# Fitting a nanobody to an arginine-rich site on a Legionella Vir region protein

This site posed a mixed chemical problem: a binder had to accommodate a row of positively charged arginines while covering the nonpolar valines and leucine beside them. The target was a Legionella Vir region protein, possibly just one domain of it.

Target sequence: MDMLINHDELGALCGLPHIQQLAYLRGIRPYMDVQTGITGIKRRISYQSISEQLYIEPHQGIKSQSFSRDQVRRAVSGLVRAGVIEVQSDGMQLILKCPLATRYFSVQNKAAINPPQKATT

Starting nanobody: QVQLVESGGGLVQAGASLRLSCAASGSISDDDLLLMGWYRQAPGKQRELVAAIFADDDSTNYADSVKGRFTISRDRAKNMVYLQMNSLKPEDTAVYYCNFLYIGDVNFQSSWGQGTQVTVSS

Here is the predicted structure of the unmutated complex.
């Protein structure tokens, strides 16, 4: 599914450490349900899945890179602190809301529903 | 797993103060904690963040509606998190929940308390 990253998301990521921006863009946001803005229910996410999305395999001219458990923990904490994600988890399932992301309401909201104006600006 | 028990709620008049406490049972290393926070849910509304304190640098976040009136703090030795609520308003009426977000064995884990009722009469 195509992913729309809006201005509010880019603005909130601006100035965050690169690992935090990548954790959001690669490890969290792609898994969001576009109707609810919730990540981790239909497609599970985890510390390990986020870490895997940040891993760089060695190949031509590129050294491998992995991030420690503490680096990933701090990245998630930084995203929460910045308001880019919100914790909704209960128990062992990681469930995160992306409050700045554009959402598409259900078909019940009729007629080619456009994303909310404040979510797209 | 960590279990959380909130206390300190009650019925008070507008302008009064309350202090909520959250006791965490179980061992959690600070190296595993991400954040500790207070959320609230009023009838007919979604649960919202009130205040959070972050384990890595002790920085705090507050909802705009409570800034300057509420203060979150923690006692690491006692595994306690507090919410000092001053200048209470009827709009603060809600069930308040404590939340810890931490890394468990294989994933991030979140623990929630059962909630404590805060009612502010005008």
């Amino acid at each position: 599914m195509d992913m729309l990253i809006n201005h509010d998301e880019l603005g909130a990521l601006c100035g965050l450490p690169h690992i935090q921006q990548l954790a959001y863009l690669r490890g969290i946001r792609p898994y969001m349900d576009v109707q609810t803005g919730i990540t981790g229910i239909k497609r599970r996410i985890s510390y390990q899945s986020i870490s895997e999305q940040l891993y760089i395999e060695p190949h031509q001219g590129i050294k491998s890179q992995s991030f420690s458990r503490d680096q990933v923990r701090r990245a998630v904490s930084g995203l929460v602190r910045a308001g880019v994600i919100e914790v909704q988890s209960d128990g062992m399932q990681l469930i995160l809301k992306c409050p700045l992301a554009t959402r598409y309401f259900s078909v019940q909201n009729k007629a080619a529903i456009n994303p909310p104006q404040k979510a797209t600006t | 797993q960590v279990q959380l028990v909130e206390s300190g709620g009650g019925l008070v008049q507008a302008g009064a103060s309350l202090r909520l406490s959250c006791a965490a049972s179980g061992s959690i290393s600070d190296d595993d904690l991400l954040l500790m926070g207070w959320y609230r849910q009023a009838p007919g509304k979604q649960r919202e963040l009130v205040a959070a304190i972050f384990a890595d640098d002790d920085s705090t976040n507050y909802a705009d509606s409570v800034k300057g009136r509420f203060t979150i703090s923690r006692d690491r030795a006692k595994n306690m998190v507090y919410l000092q609520m001053n200048s209470l308003k009827p709009e603060d009426t809600a069930v308040y929940y404590c939340n810890f977000l931490y890394i468990g064995d294989v994933n991030f884990q979140s623990s929630w308390g059962q909630g404590t009722q805060v009612t502010v009469s005008s």

Numbering runs sequentially along each chain, without an antibody scheme. Every structure and effect on binding here is a computed estimate, and none was measured. Each variant was built on and compared with the best design so far, called the reference.

## The helical face and CDR3

The first variant was F54I/F108Y/S110A. Binder F54 had rested on target V80 and R81, F108 on target Y47, V76 and L94, and S110 had hydrogen-bonded to target S89 and G91. With these substitutions in place, predicted affinity was lower. No reliable pose emerged, so the cause was unclear.

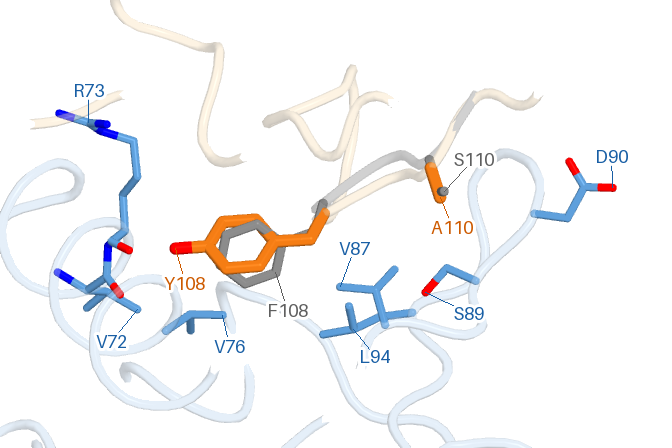
F108Y and S110A overlaid on the reference pose near target V76, S89 and L94, with old side chains gray, new ones orange and target residues blue. Only one of the repeated predictions is pictured each time, with dashes for its possible hydrogen bonds; the description keeps to bonds found in a majority of the models.

L33K/F54I/F108Y repeated two of those substitutions and changed binder L33, whose backbone had bonded to target R73. Against the reference, it was predicted to bind worse. Its placement was also uncertain. Losing the ring at 54 could explain both results, although neither variant isolated it.

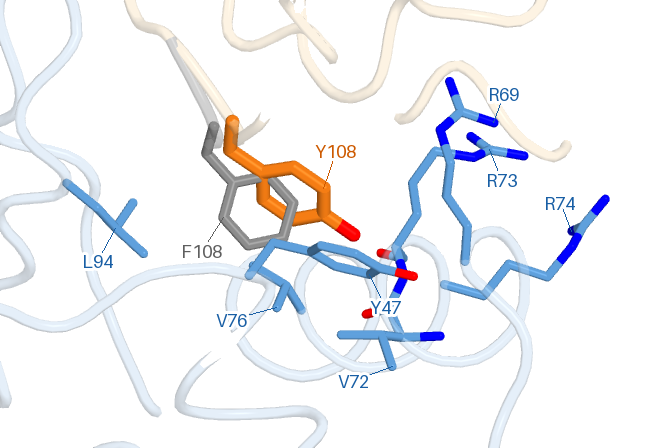
F108Y overlaid on the reference pose among target Y47, R73, V76 and L94.

N107F replaced a binder asparagine that had touched target S46 and bonded to the backbone of target M92. The predicted outcome was a large gain of affinity, and this became the reference. F107 lay against target R44 and S46, while binder F108 gained packing and a backbone hydrogen bond with target I45. Binder L101 shifted from target V87 to L94, and S110 lost target S89. An aromatic ring suits an arginine's flat, charged end, and probably helped seat CDR3 along this loop.

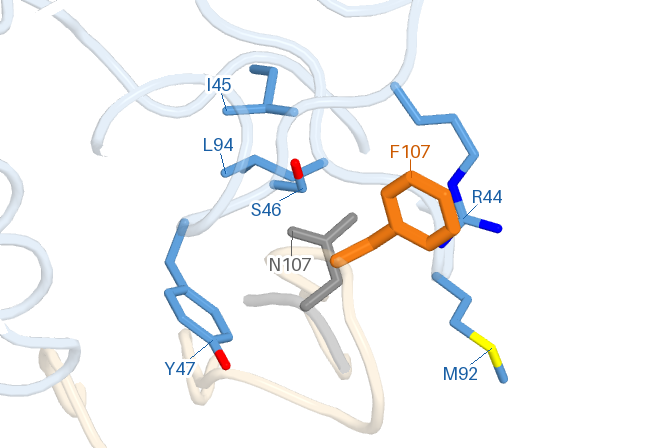
N107F beside target R44, I45 and S46.

In S59R/V106I, binder S59 had hydrogen-bonded to target R81, and V106 had only grazed target S46 and Y47. Once both changes were in, modelled affinity was far lower. There was no dependable pose. An arginine facing R81 would plausibly be repelled, though V106I may have contributed.

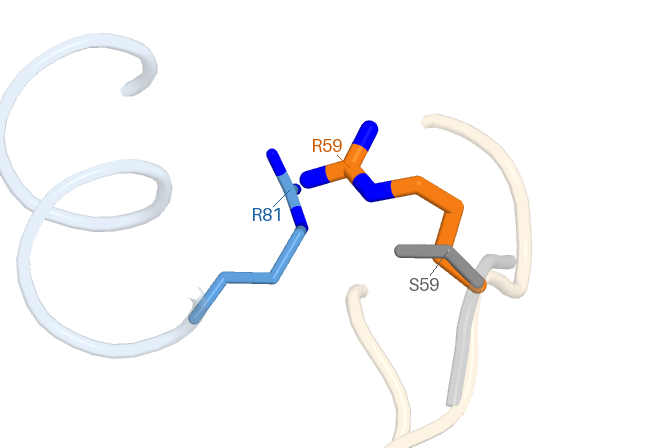
S59R overlaid on the reference pose next to target R81.

## The CDR3 loop and neighboring L35

D105G/S110A changed binder D105, which had brushed target Y47, and S110, by then paired backbone to backbone with target M92. Relative to the reference, predicted binding was better, and both substitutions were carried forward. Those contacts persisted, while binder V106 gained a backbone bond with target Y47 and packed against Y47 and Q48. Glycine's flexibility may have let the loop settle, but the two effects were not separated.

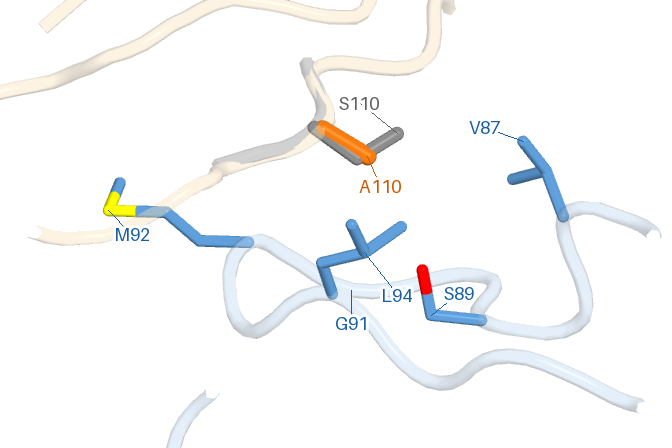
S110A near target S89, G91 and M92.

Next came L35F/V106E/F108Y. Binder L35 had touched target V80, V106 had held target Y47 and Q48, and F108 had sat among target I45, S46, Y47, V76 and L94. The computed result was a loss of affinity. F35 additionally reached target V87, but E106 made only glancing contact, binder Y108 and I103 both lost target Y47, and I103 also lost target R69. No single cause stood out.

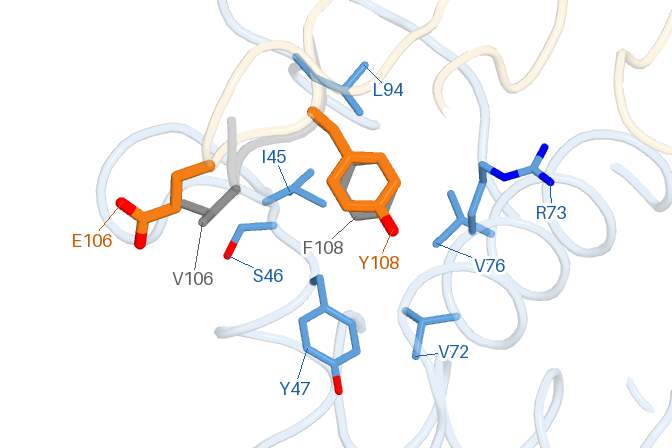
F108Y and V106E near target S46, Y47 and V76.

F108Y alone added a hydroxyl to that same binder ring between target I45, Y47, V76 and L94. With it in the sequence, expected affinity was about unchanged, and the reference stayed. Y108 kept its other partners, but binder residues 103, 106 and 108 all lost their hold on target Y47. Apparently that contact was dispensable here.

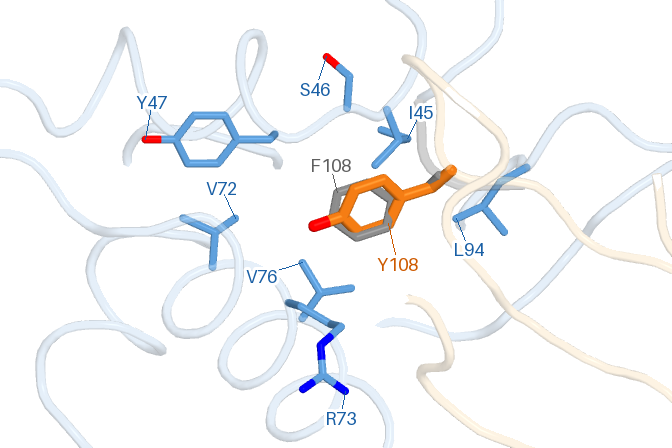
F108Y among target I45, Y47, V76 and L94.

L35F/F108Y combined that tyrosine with an enlargement of the binder leucine on target V80. This pair was predicted to bind worse than the reference. F35 spanned target V80 and V87, Y108 also touched target R73, and the Y47 contacts again disappeared. Since F108Y alone was neutral, L35F seemed costly in this setting, perhaps through crowding.

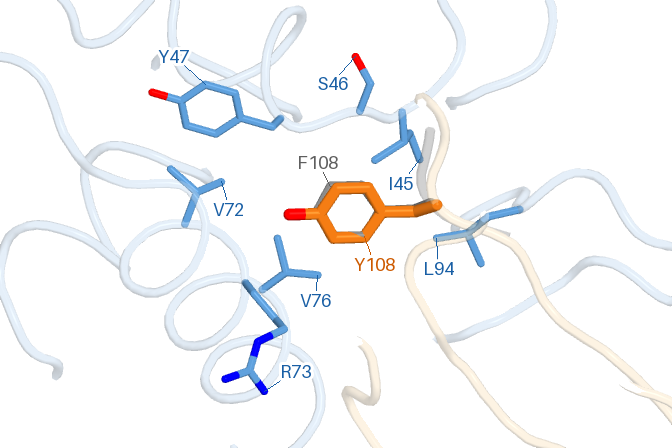
F108Y with target R73, V76 and L94 nearby.

## CDR2 and target R81

D57S removed the binder carboxylate that had formed a salt bridge with target R81. The prediction was a large loss of affinity. S57 still hydrogen-bonded to R81, while CDR3 shifted, with L101 moving from target L94 to V87 and V106 releasing target Y47. A neutral hydrogen bond was apparently a poor replacement for a charge pair.

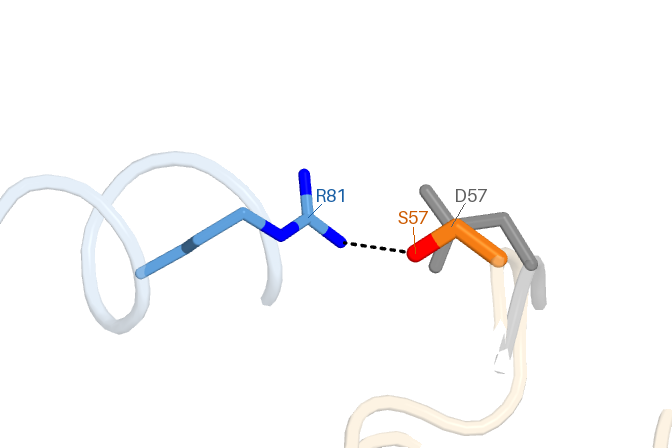
D57S facing target R81.

F54Q replaced the binder ring lying across target S77, V80 and R81. Once glutamine was there, predicted affinity was much lower. The complex had no convincing pose. A flexible polar side chain presumably could not cover the valine and the arginine's nonpolar stem as a ring did.

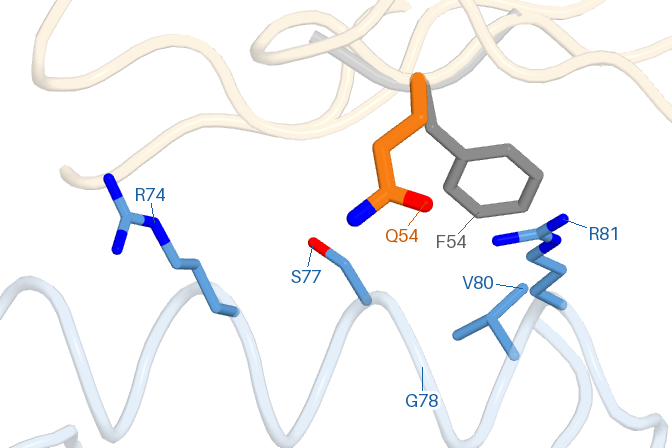
F54Q overlaid on the reference pose by target S77, V80 and R81.

D32V/F54E altered that same ring and binder D32, which had formed a salt bridge with target R69. Compared with the reference, modelled binding was far worse. The pose was again unreliable. A negative charge near R81 did not rescue the pair, consistent with position 54 needing a ring, although the D32 bridge was sacrificed too.

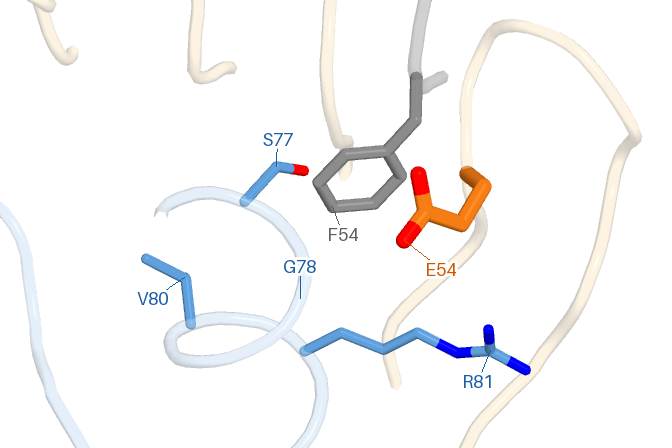
F54E near target S77, V80 and R81.

## The nonpolar patch and its edges

L35F/L101V/F108Y changed the binder leucines on target V80 and L94, respectively, along with the ring beside target V76. The predicted outcome was a gain of affinity, making this the reference. F35 covered target V80 and V87, V101 retained target L94, and Y108 hydrogen-bonded to the backbone of target R73, although the Y47 contacts were lost. Only L101V distinguished this from L35F/F108Y, so it made the difference in this background. The smaller valine may have made room for the larger rings.

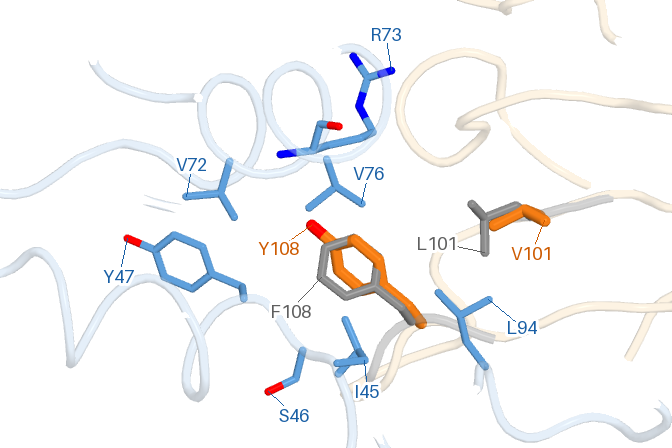
F108Y and L101V near target R73, V76 and L94.

V101A/F107L trimmed binder V101, on target L94, and replaced the binder ring on target R44 and S46. With both present, computed affinity was far lower. No trustworthy pose remained. Alanine may have left a gap, or leucine may have suited R44 poorly.

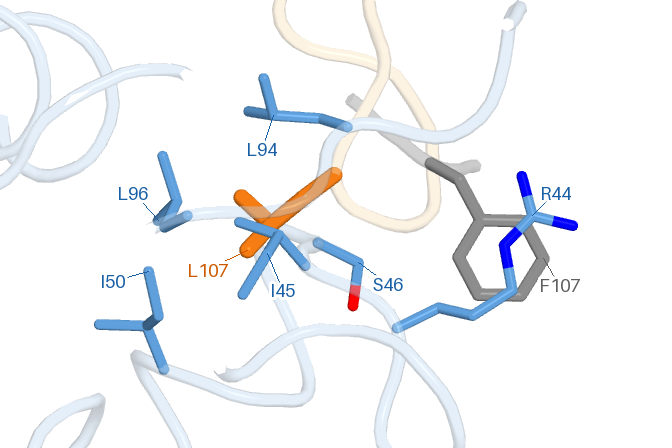
F107L overlaid on the reference pose near target R44, I45 and S46.

In F35Y/D56T/Y102K, binder F35 had covered target V80 and V87, D56 had touched target R74 and paired with R81, and Y102 had no steady partner. Against the reference, predicted binding was much worse. It could not be placed with confidence. Removing an acid and adding a lysine probably suited this positive surface badly, as might a hydroxyl among the valines.

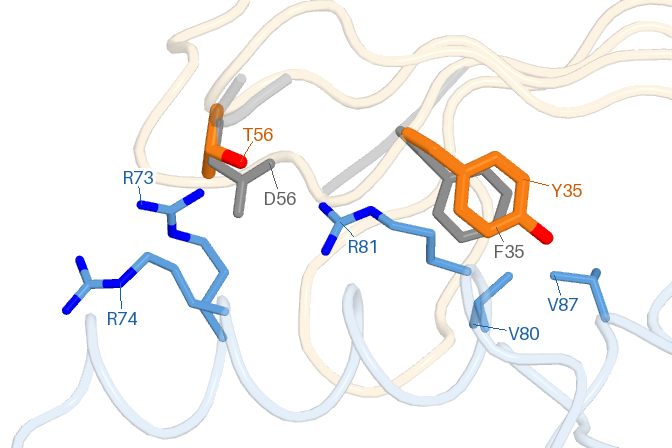
F35Y and D56T overlaid on the reference pose near target R74, V80, R81 and V87.

L34Q/S59R changed binder L34, nestled against target R73 and V76, and S59, a hydrogen-bond partner of target R81. The expected result was a large loss of affinity. The pose was unresolved, as in the earlier S59R variant. Repulsion from R81 would fit both, but making L34 polar could also have hurt.

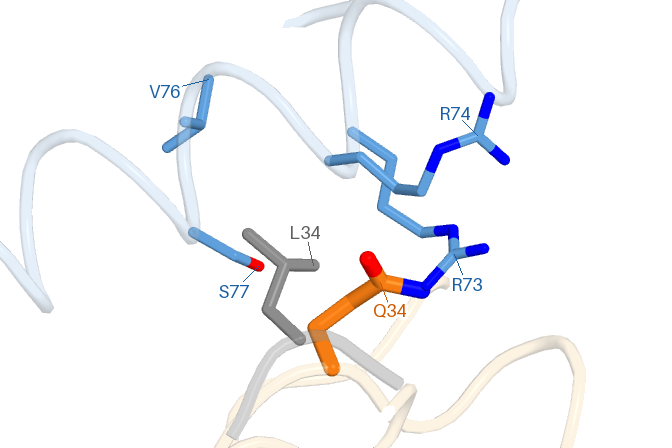
L34Q overlaid on the reference pose beside target R73 and V76.

## The whole interface

The best design carried L35F/L101V/D105G/N107F/F108Y/S110A. It had a confidently modelled interface and was predicted to bind far better than the start.

Final nanobody: QVQLVESGGGLVQAGASLRLSCAASGSISDDDLLFMGWYRQAPGKQRELVAAIFADDDSTNYADSVKGRFTISRDRAKNMVYLQMNSLKPEDTAVYYCNFVYIGGVFYQASWGQGTQVTVSS

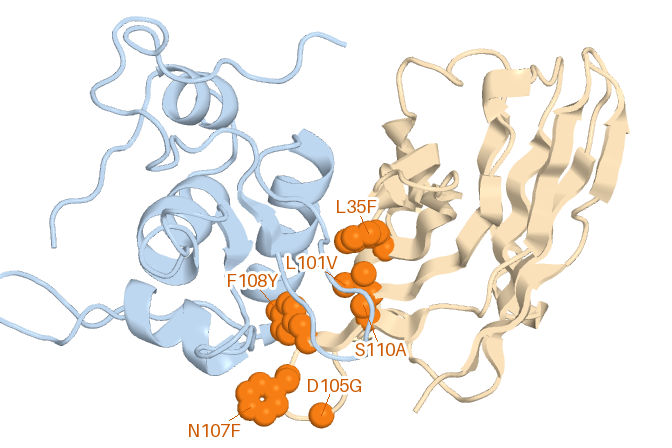
The final complex, with the target pale blue, the binder pale orange and side chains that differ from the start shown as orange spheres.

The predictions favored aromatic rings at binder 107, against target R44, and at 54, across target V80 and R81, plus a negative charge at 57 for R81. The best design also kept D56 and S59 around that arginine and L34 on target V76, though these were never changed alone.

In the nonpolar patch, the predictions favored fitting sizes together: F35 helped only in a combination that included the smaller V101, while 108 accepted phenylalanine or tyrosine. G105 and A110 were favored as a pair, with backbone bonds from binder 108 and 110 holding target I45 and M92. They argued against neutralizing D57 or giving up the ring at 54 and, less certainly, against adding positive charge near R81 or making the nonpolar contacts at 34 and 35 polar.